Q: The target is a DUF6916 domain-containing protein from Pseudomonadaceae, and the binder is a nanobody of 118 residues.

Target sequence: MLNLISAEHFLQLQGQVCEFAADTGETLLLRVDSVNLKPNARMPSASAETRVPFSVGLTAMQPTRFMDGSCTVELPQLGRVSQLMVLREAALDRDPTQHYFQILFN

Starting binder: QVQLVESGGGLVQPGGSLRLSCVDSRSLISTNPTNWYRQAPGKERELVAALMKSGKTAYADSVKGRFTISRDNAKNTVYLQMRDLKPEDTAVYYCNLLLLGSNEPNPWGQGTQVTVSS

Computed backbone of the complex, before any changes:
């Protein structure tokens, strides 16, 4: 299932709020803010048919203590997809009162 | 594709209230997340409120406590109840469905104009 996920599945969700269910039972409402293709992150031995690496930037709609964990979300066409590692990230130059997360796909 | 029709906008004084409606002719509101967005002149479209398939809701910080999203499945309608309206709420308001089985994003409708002015 995870190898079937592409950047296009998340590009369809950009600007929208998705419900992520953490394995701990916590629910996160995260807005999909960005999808960043990373073609230069391919392994030198990867074939052209290997998925282009990408990241998904997410912003929580409510404050949360969640840091990292395995989550389940419903994606277009694929249905429920589990074991997505949702990782908290620093705000950097963004609004520091918001809580930011990412998912990395290699 | 699903066609959504927004209505209920108008001219209102600061502090006033409006209820926007989003009607879905194909009865997909009950099974799909629905969001409200707004776009002021010269600005990018921004999320205002989200209603998840589970019934959970989320709001932009600028409208929390003032706006409420809800749905009536019998009428195939999602509502945005706006209270304590401010001039900065002036915008065209759009609704959109997240169609989880579709290859293509839903097209945007015409929207409904909300103008908050004395």
């Amino acid at each position: 299932m995870l190898n079937l996920i592409s950047a296009e599945h998340f590009l369809q969700l950009q600007g929208q709020v998705c419900e992520f269910a953490a394995d701990t039972g916590e629910t996160l409402l995260l807005r999909v803010d960005s999808v960043n293709l990373k073609p230069n992150a391919r392994m030198p031995s990867a074939s052209a048919e290997t998925r282009v690496p990408f990241s998904v930037g997410l912003t929580a709609m409510q404050p949360t203590r969640f840091m990292d964990g395995s989550c389940t979300v419903e994606l277009p066409q694929l249905g429920r997809v589990s074991q997505l590692m949702v990782l908290r990230e620093a705000a950097l130059d963004r609004d520091p009162t918001q809580h930011y997360f990412q998912i990395l796909f290699n | 594709q699903v066609q959504l029709v927004e209505s209920g906008g108008g001219l209102v004084q600061p502090g006033g209230s409006l209820r926007l409606s989003c009607v879905d002719s194909r009865s997909l509101i009950s099974t799909n997340p629905t969001n409200w967005y707004r776009q002021a002149p010269g600005k990018e479209r921004e999320l205002v409120a989200a209603l998840m398939k589970s019934g959970k809701t989320a709001y932009a910080d600028s409208v929390k406590g003032r706006f409420t999203i809800s749905r009536d499945n019998a009428k195939n309608t999602v509502y945005l109840q706006m209270r304590d309206l401010k001039p900065e709420d002036t915008a065209v308001y759009y609704c959109n469905l997240l169609l989880l089985g579709s290859n293509e994003p839903n097209p945007w409708g015409q929207g409904t104009q909300v103008t908050v002015s004395s």

How does the starting design sit on the target?

A: All structures and changes in binding here are computed, not measured. Numbering runs sequentially along each chain, with no antibody scheme.

In the binder's CDR2 loop, Ala50 and Met52 rest on target Val17. Lys53 forms a salt bridge with target Glu74, while Ser54 and Lys56 engage target Glu19. In CDR3, Leu98 lies against target Leu13 and Gln16, Leu100 shares a backbone hydrogen bond with target Gln77, and Asn103 bonds to that same glutamine. The framework reaches target Gly15, Met61 and Gln98.

Q: The first candidate has phenylalanine in place of Asn35 and valine in place of Ser102. Is the predicted effect on affinity enhancing, neutral or detrimental?

A: Strongly detrimental, with no reliable bound pose. Binder Asn35, in CDR1, only brushes target Gln16 and Val17, and Ser102 is similarly peripheral. A bulky nonpolar ring may fit poorly beside the target's glutamine, but either mutation could be responsible.

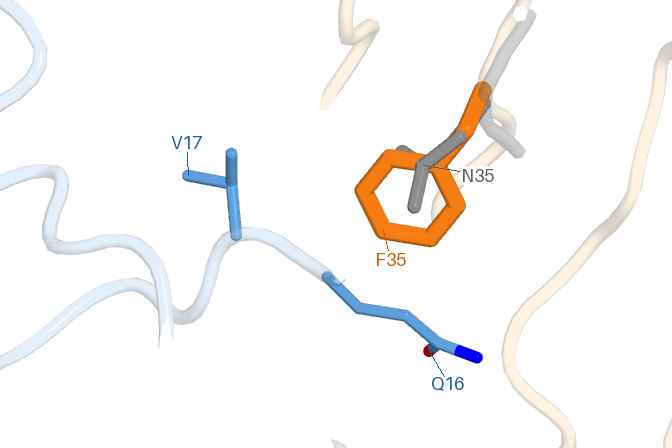
Phenylalanine (orange) in place of binder Asn35 (gray), with target Gln16 and Val17 in blue. The close-ups each come from a single predicted structure, whose polar contacts are dashed; a bond that most other predictions lack is treated as absent in the text.

Q: With arginine in place of Lys53 and glycine in place of Ser54, is this a better binder than the running best?

A: No, it is predicted to be far poorer, and its placement is uncertain. Arginine keeps the positive charge that suits target Glu74, though with a different shape. Glycine has no hydroxyl to offer target Glu19 and may also loosen the loop.

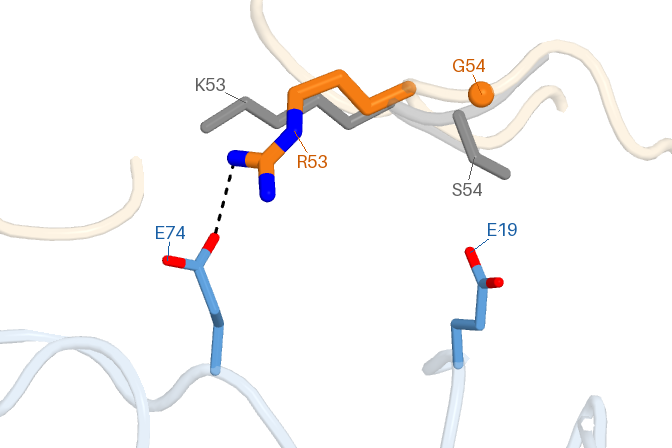
Arginine in place of Lys53 and glycine in place of Ser54, with target Glu19 and Glu74.

Q: Would isoleucine in place of both Asn35 and Leu99 make the binder hold on more firmly?

A: No, much less firmly in the prediction, which settles on no pose. Binder Leu99 only grazes target Pro76, so there is little contact to lose. As with phenylalanine, a nonpolar residue at binder position 35 may be unwelcome, although neither candidate isolates it.

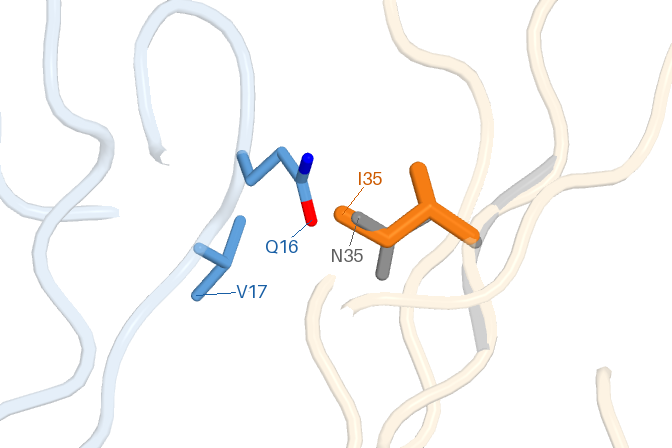
Isoleucine in place of Asn35, overlaid on the earlier design's pose, with target Gln16 and Val17.

Q: Does proline in place of Thr57 weaken or strengthen the grip?

A: It weakens the predicted grip. Either residue just skims target Leu29, and binder Asn35 even gains a hydrogen bond to target Gln16, so the contacts don't explain the loss.

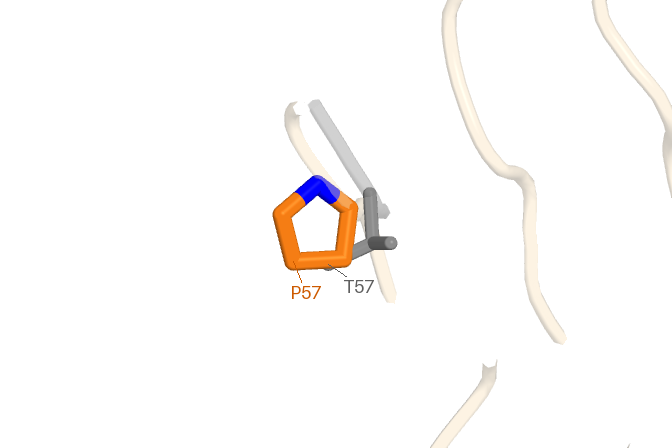
Proline in place of Thr57, with no target residue near enough to draw.

Q: How would you classify proline in place of Leu100 together with alanine in place of Ser102?

A: Highly detrimental to computed affinity, with no dependable pose. Binder Leu100 leans on target Glu74 and pairs its backbone with target Gln77. Proline lacks a backbone NH and restricts the chain's shape, so it may disrupt that pairing, though the alanine could contribute.

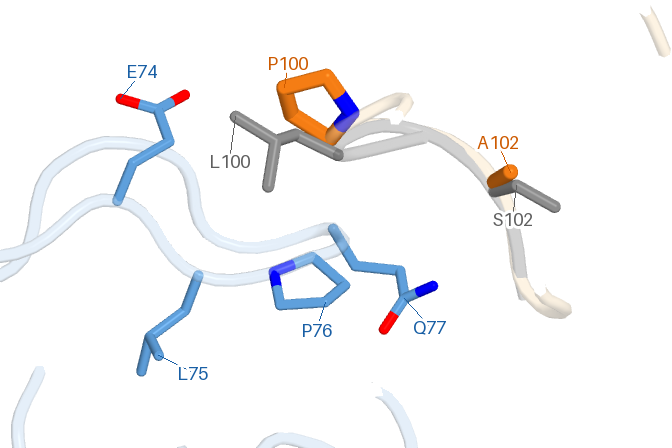
Proline in place of Leu100 and alanine in place of Ser102, with target Glu74 through Gln77.

Q: Is the candidate with only arginine in place of Leu100 a better binder?

A: No, it is expected to be much poorer. A positive charge near target Glu74 looks attractive, yet no convincing complex emerges. The long, charged side chain may be unable to settle where leucine does while preserving the backbone bond to target Gln77.

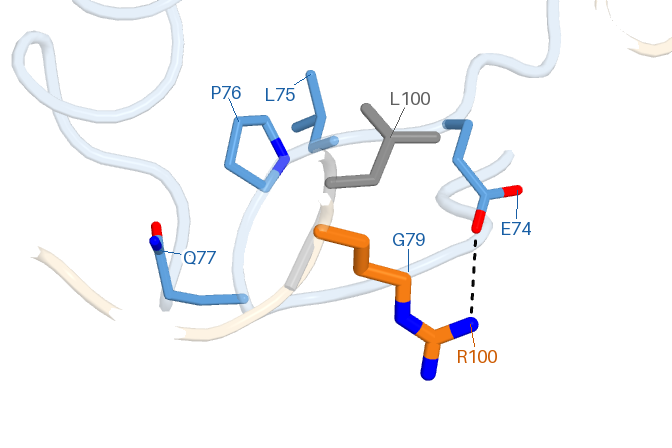
Arginine in place of Leu100, with target Glu74, Leu75, Pro76 and Gln77.

Q: With tyrosine in place of Ser54, would the binder hold the target more firmly?

A: No, less firmly, as modelled. Serine's hydrogen bond to target Glu19 goes, and tyrosine finds no lasting contact. Binder Lys53 also loses its salt bridge to target Glu74, and Lys64 its bond to the backbone of target Met61, suggesting that the ring displaces more than its own site.

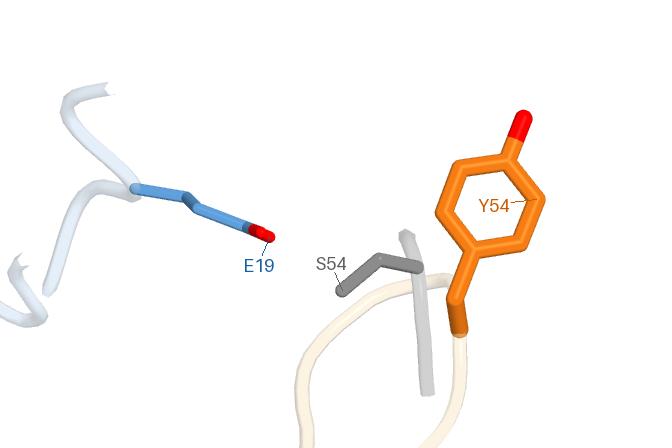
Tyrosine in place of Ser54, with target Glu19.

Q: What do serine in place of Leu100 and leucine in place of Ser102 do to the grip?

A: They are predicted to weaken it greatly. Binder Ser100 still meets target Glu74, but the backbone bond to target Gln77 is gone, and Leu102 adds almost nothing. Binder Leu47 also parts from target Met61, and Lys53 loses its salt bridge. A shift in CDR3 may be unsettling the wider interface.

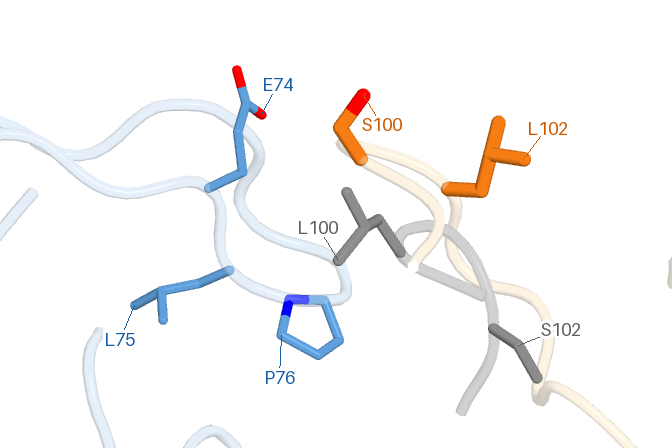
Serine in place of Leu100 and leucine in place of Ser102, with target Glu74, Leu75 and Pro76.

Q: Is glutamate in place of Lys56, with isoleucine in place of Leu100, enhancing, neutral or detrimental?

A: Severely detrimental to predicted binding, leaving the pose unresolved. Binder Lys56 pairs with target Glu19, so reversing its charge probably brings repulsion. Isoleucine branches next to the backbone and might disturb the bond to target Gln77. Their effects can't be separated.

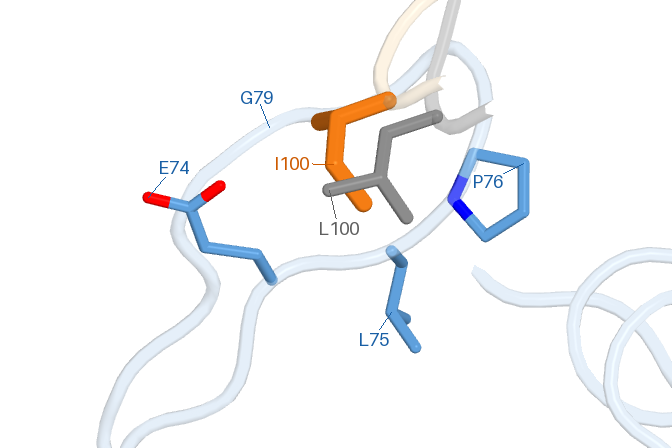
Isoleucine in place of Leu100, with target Glu74, Leu75 and Pro76.

Q: Do proline in place of Ala50 and phenylalanine in place of Leu99 make a better binder?

A: No, a poorer one by prediction. Proline keeps alanine's contact with target Val17, while phenylalanine finds no stable partner. Binder Lys64 loses its bond to target Met61, but Asn35 and Tyr37 gain bonds to target Gln16, so the contacts give no clear explanation.

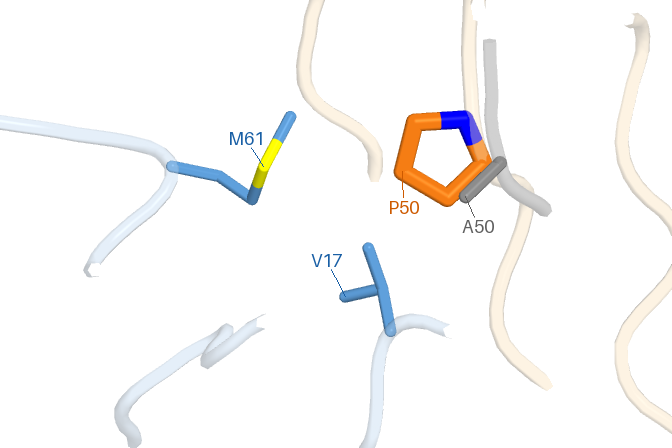
Proline in place of Ala50, with target Val17 and Met61.

Q: Would histidine in place of both Asn35 and Leu98 give a firmer hold?

A: Yes, the modelled hold is firmer, and this candidate replaces the start as the running best. Binder His35 lies against target Gln16 and Val17 and hydrogen-bonds to the valine's backbone. His98 keeps leucine's contacts and adds target Pro76. Histidine's combination of a flat ring and polar nitrogens seems to suit this patch, though neither mutation can take sole credit.

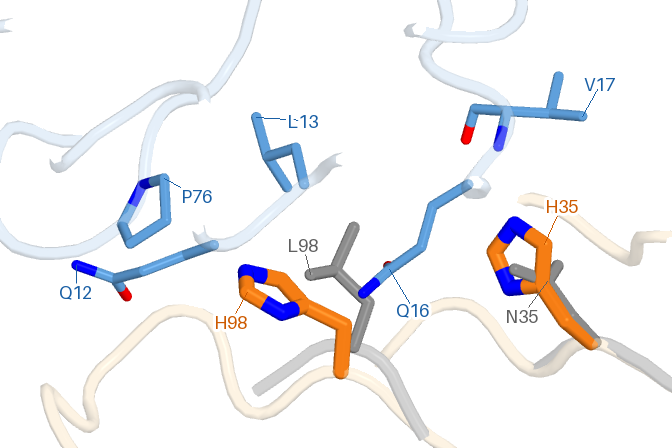
Histidine in place of both Asn35 and Leu98, with target Leu13, Gln16, Val17 and Pro76.

Q: From there, does glutamine in place of His98 weaken or strengthen the grip?

A: It strengthens the computed grip, so His35 and Gln98 carry forward. Binder Gln98 gives up target Pro76 but stays against Leu13 and Gln16, adding hydrogen bonds to target Gln16 and the Val17 backbone. Its amide can both donate and accept, which probably suits the polar groups along this strand.

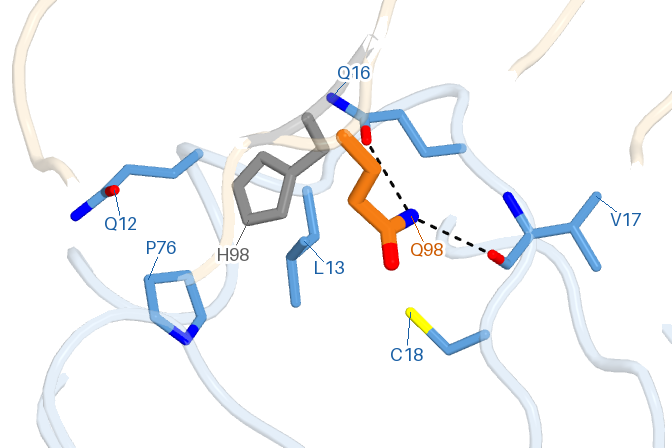
Glutamine in place of His98, with target Leu13, Gln16, Val17 and Pro76.

Q: How do you classify arginine in place of Lys56 with leucine in place of binder Gln98?

A: Detrimental to expected affinity. Binder Lys56 by now only rests on target Thr27, whereas arginine adds bonds to the Thr27 backbone and target Gln62. Leucine, however, cannot make glutamine's bonds to target Gln16 and Val17, and that loss plausibly outweighs the gain.

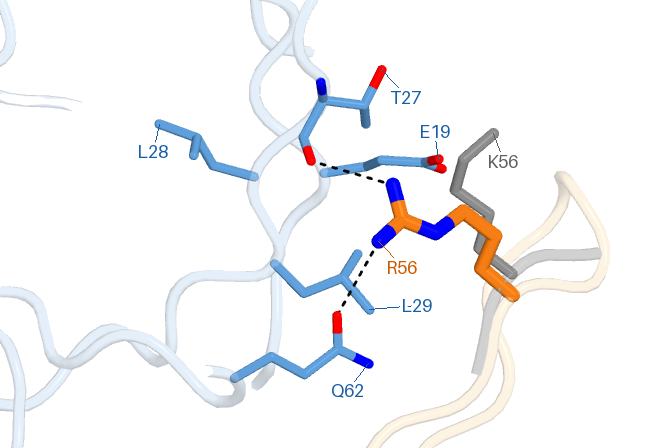
Arginine in place of Lys56, with target Glu19, Thr27, Leu29 and Gln62.

Q: Is the candidate with tyrosine in place of both Ala58 and Gln98 better than the running best?

A: No, it is a far poorer binder in the prediction, with no trustworthy pose. Binder Ala58 sits against target Met61, and binder Gln98 against target Leu13 and Gln16. Large rings could crowd either site, and the bonding amide is removed as well.

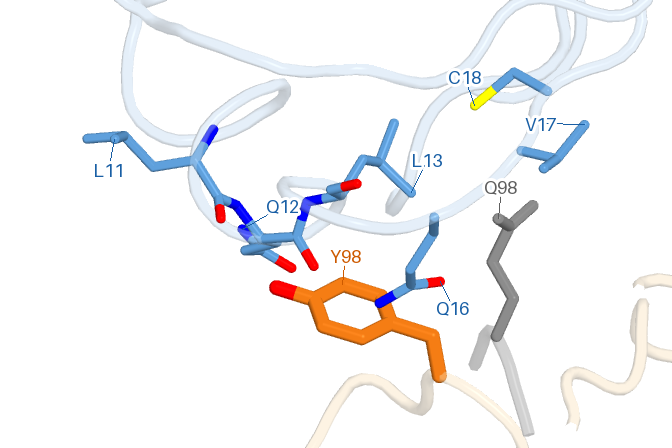
Tyrosine in place of binder Gln98, overlaid on the earlier design's pose, with target Leu13, Gln16 and Val17.

Q: Would proline in place of Thr57 and lysine in place of Asn103 hold the target more firmly?

A: No, about as firmly by prediction, so neither is kept. Lysine stays against target Gln77 without asparagine's hydrogen bond, hinting that this bond is dispensable. Proline again just skims target Leu29, and the contacts don't show why its earlier cost is absent.

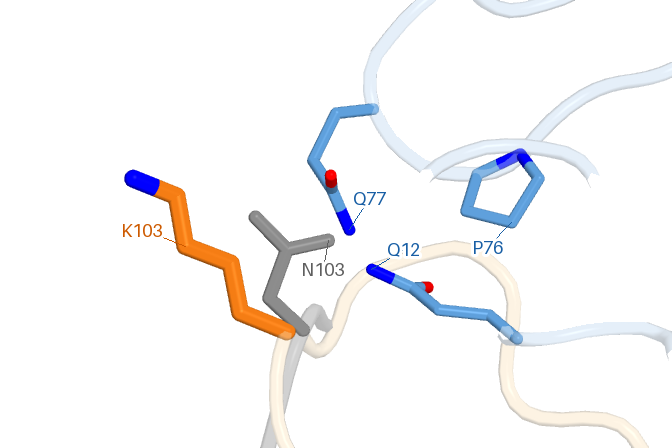
Lysine in place of Asn103, with target Gln12, Pro76 and Gln77.

Q: Does histidine in place of Leu100 weaken or strengthen the grip?

A: Neither: the modelled grip is essentially unchanged, and leucine stays. Histidine lacks the contact that leucine now makes with target Pro76, but still meets Glu74 and keeps the backbone bond to Gln77. Preserving that bond may matter more than having leucine itself.

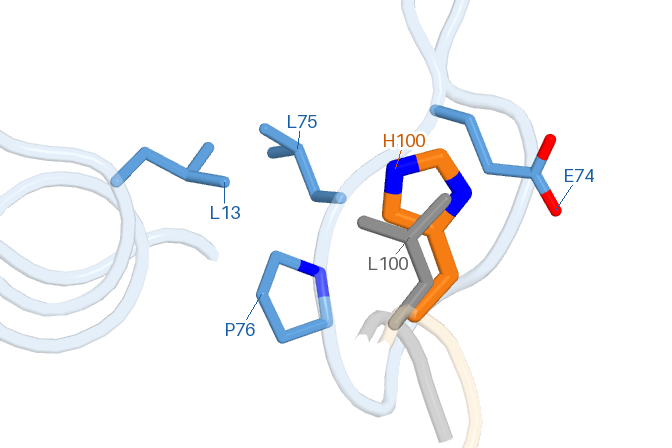
Histidine in place of Leu100, with target Leu13, Glu74, Leu75 and Pro76.

Q: Is valine in place of Ser102, with arginine in place of Asn103, enhancing, neutral or detrimental?

A: Enhancing for predicted affinity, and both mutations join the running best. Binder position 103 switches from target Gln77 to Glu8 and Gln12 on a helix, where arginine forms a salt bridge with the glutamate. The backbone of binder Gly101 now bonds to target Gln77, which Val102 only brushes. The new charge pair is a plausible cause, but valine may help shape the loop.

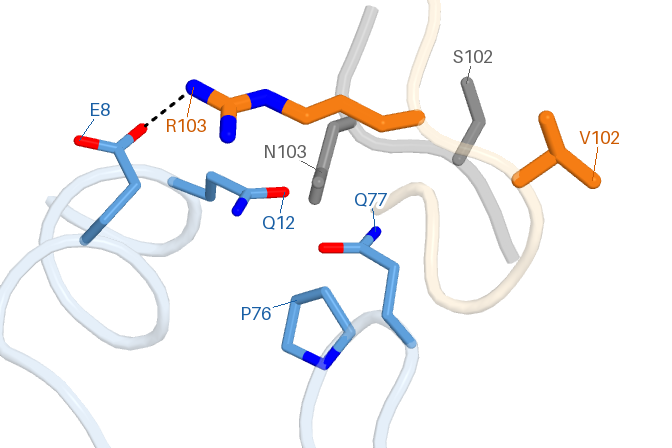
Valine in place of Ser102 and arginine in place of Asn103, with target Glu8, Gln12, Pro76 and Gln77.

Q: Do isoleucine in place of Ser54 and valine in place of Ala58 give a better binder?

A: No, a much poorer one, as computed. Both gain contacts, isoleucine with target Thr27 and valine with target Val17. Yet binder Ala50 loses that valine, and Leu47 leaves target Arg31 and Met61. The added bulk may prop neighbouring surfaces apart.

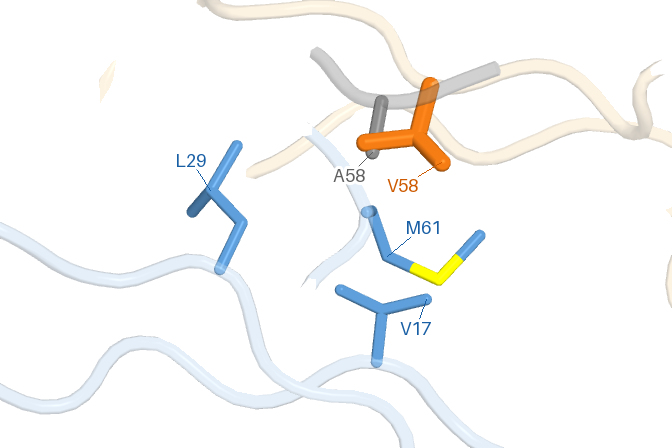
Valine in place of Ala58, with target Val17, Leu29 and Met61.

Q: With asparagine in place of Lys53 and valine in place of Leu100, would the hold be firmer?

A: No, it is predicted to be less firm. Neutral asparagine loses the salt bridge to target Glu74, while valine loses target Pro76 and the backbone bond to Gln77. Binder Arg103 also stops nestling against the target's helix. Either mutation could account for the decline.

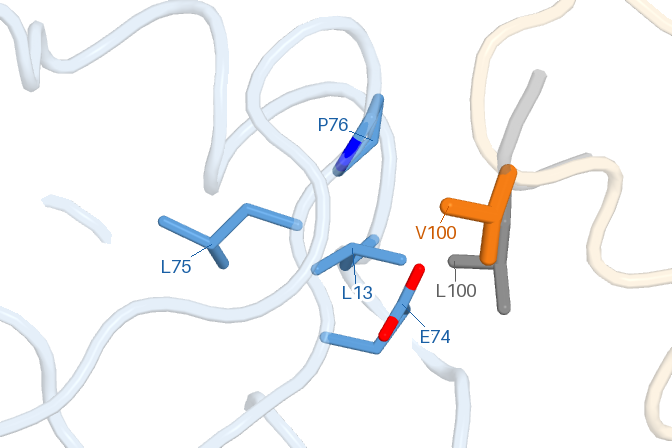
Valine in place of Leu100, with target Leu13, Glu74, Leu75 and Pro76.

Q: Which design is best overall?

A: The one with histidine in place of Asn35, glutamine in place of Leu98, valine in place of Ser102 and arginine in place of Asn103. It is predicted to bind far better than the start, with a confidently modelled interface.

Final binder: QVQLVESGGGLVQPGGSLRLSCVDSRSLISTNPTHWYRQAPGKERELVAALMKSGKTAYADSVKGRFTISRDNAKNTVYLQMRDLKPEDTAVYYCNLQLLGVREPNPWGQGTQVTVSS

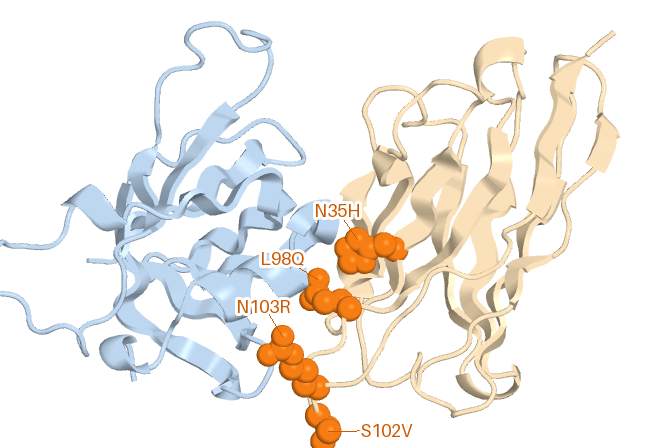
The final complex, with the target pale blue, the binder pale orange and side chains that differ from the start as orange spheres.

Q: What does this target want from a binder?

A: The predictions favor side chains that both fit against and hydrogen-bond to the target strand at Gln16 and Val17, as binder His35 and Gln98 do. The glutamine has the cleanest evidence, since it improves the design as a lone mutation. At binder position 100, they favor leucine or histidine, which preserve the backbone pairing with target Gln77.

Around that core, they favor positive or polar partners for the target's glutamates: binder Arg103 for Glu8, Lys53 for Glu74 and a small Ser54 for Glu19. Binder Leu47, Ala50, Met52 and Ala58 supply nonpolar cover for target Val17 and Met61.

They disfavor bulk at binder position 54 and arginine at 100. Paired mutations also caution, less directly, against nonpolar residues at 35, a negative charge at 56, larger residues at 58, tyrosine at 98, and proline, serine, valine or isoleucine at 100. Extra contacts appear to be worth little when they displace the ones already there.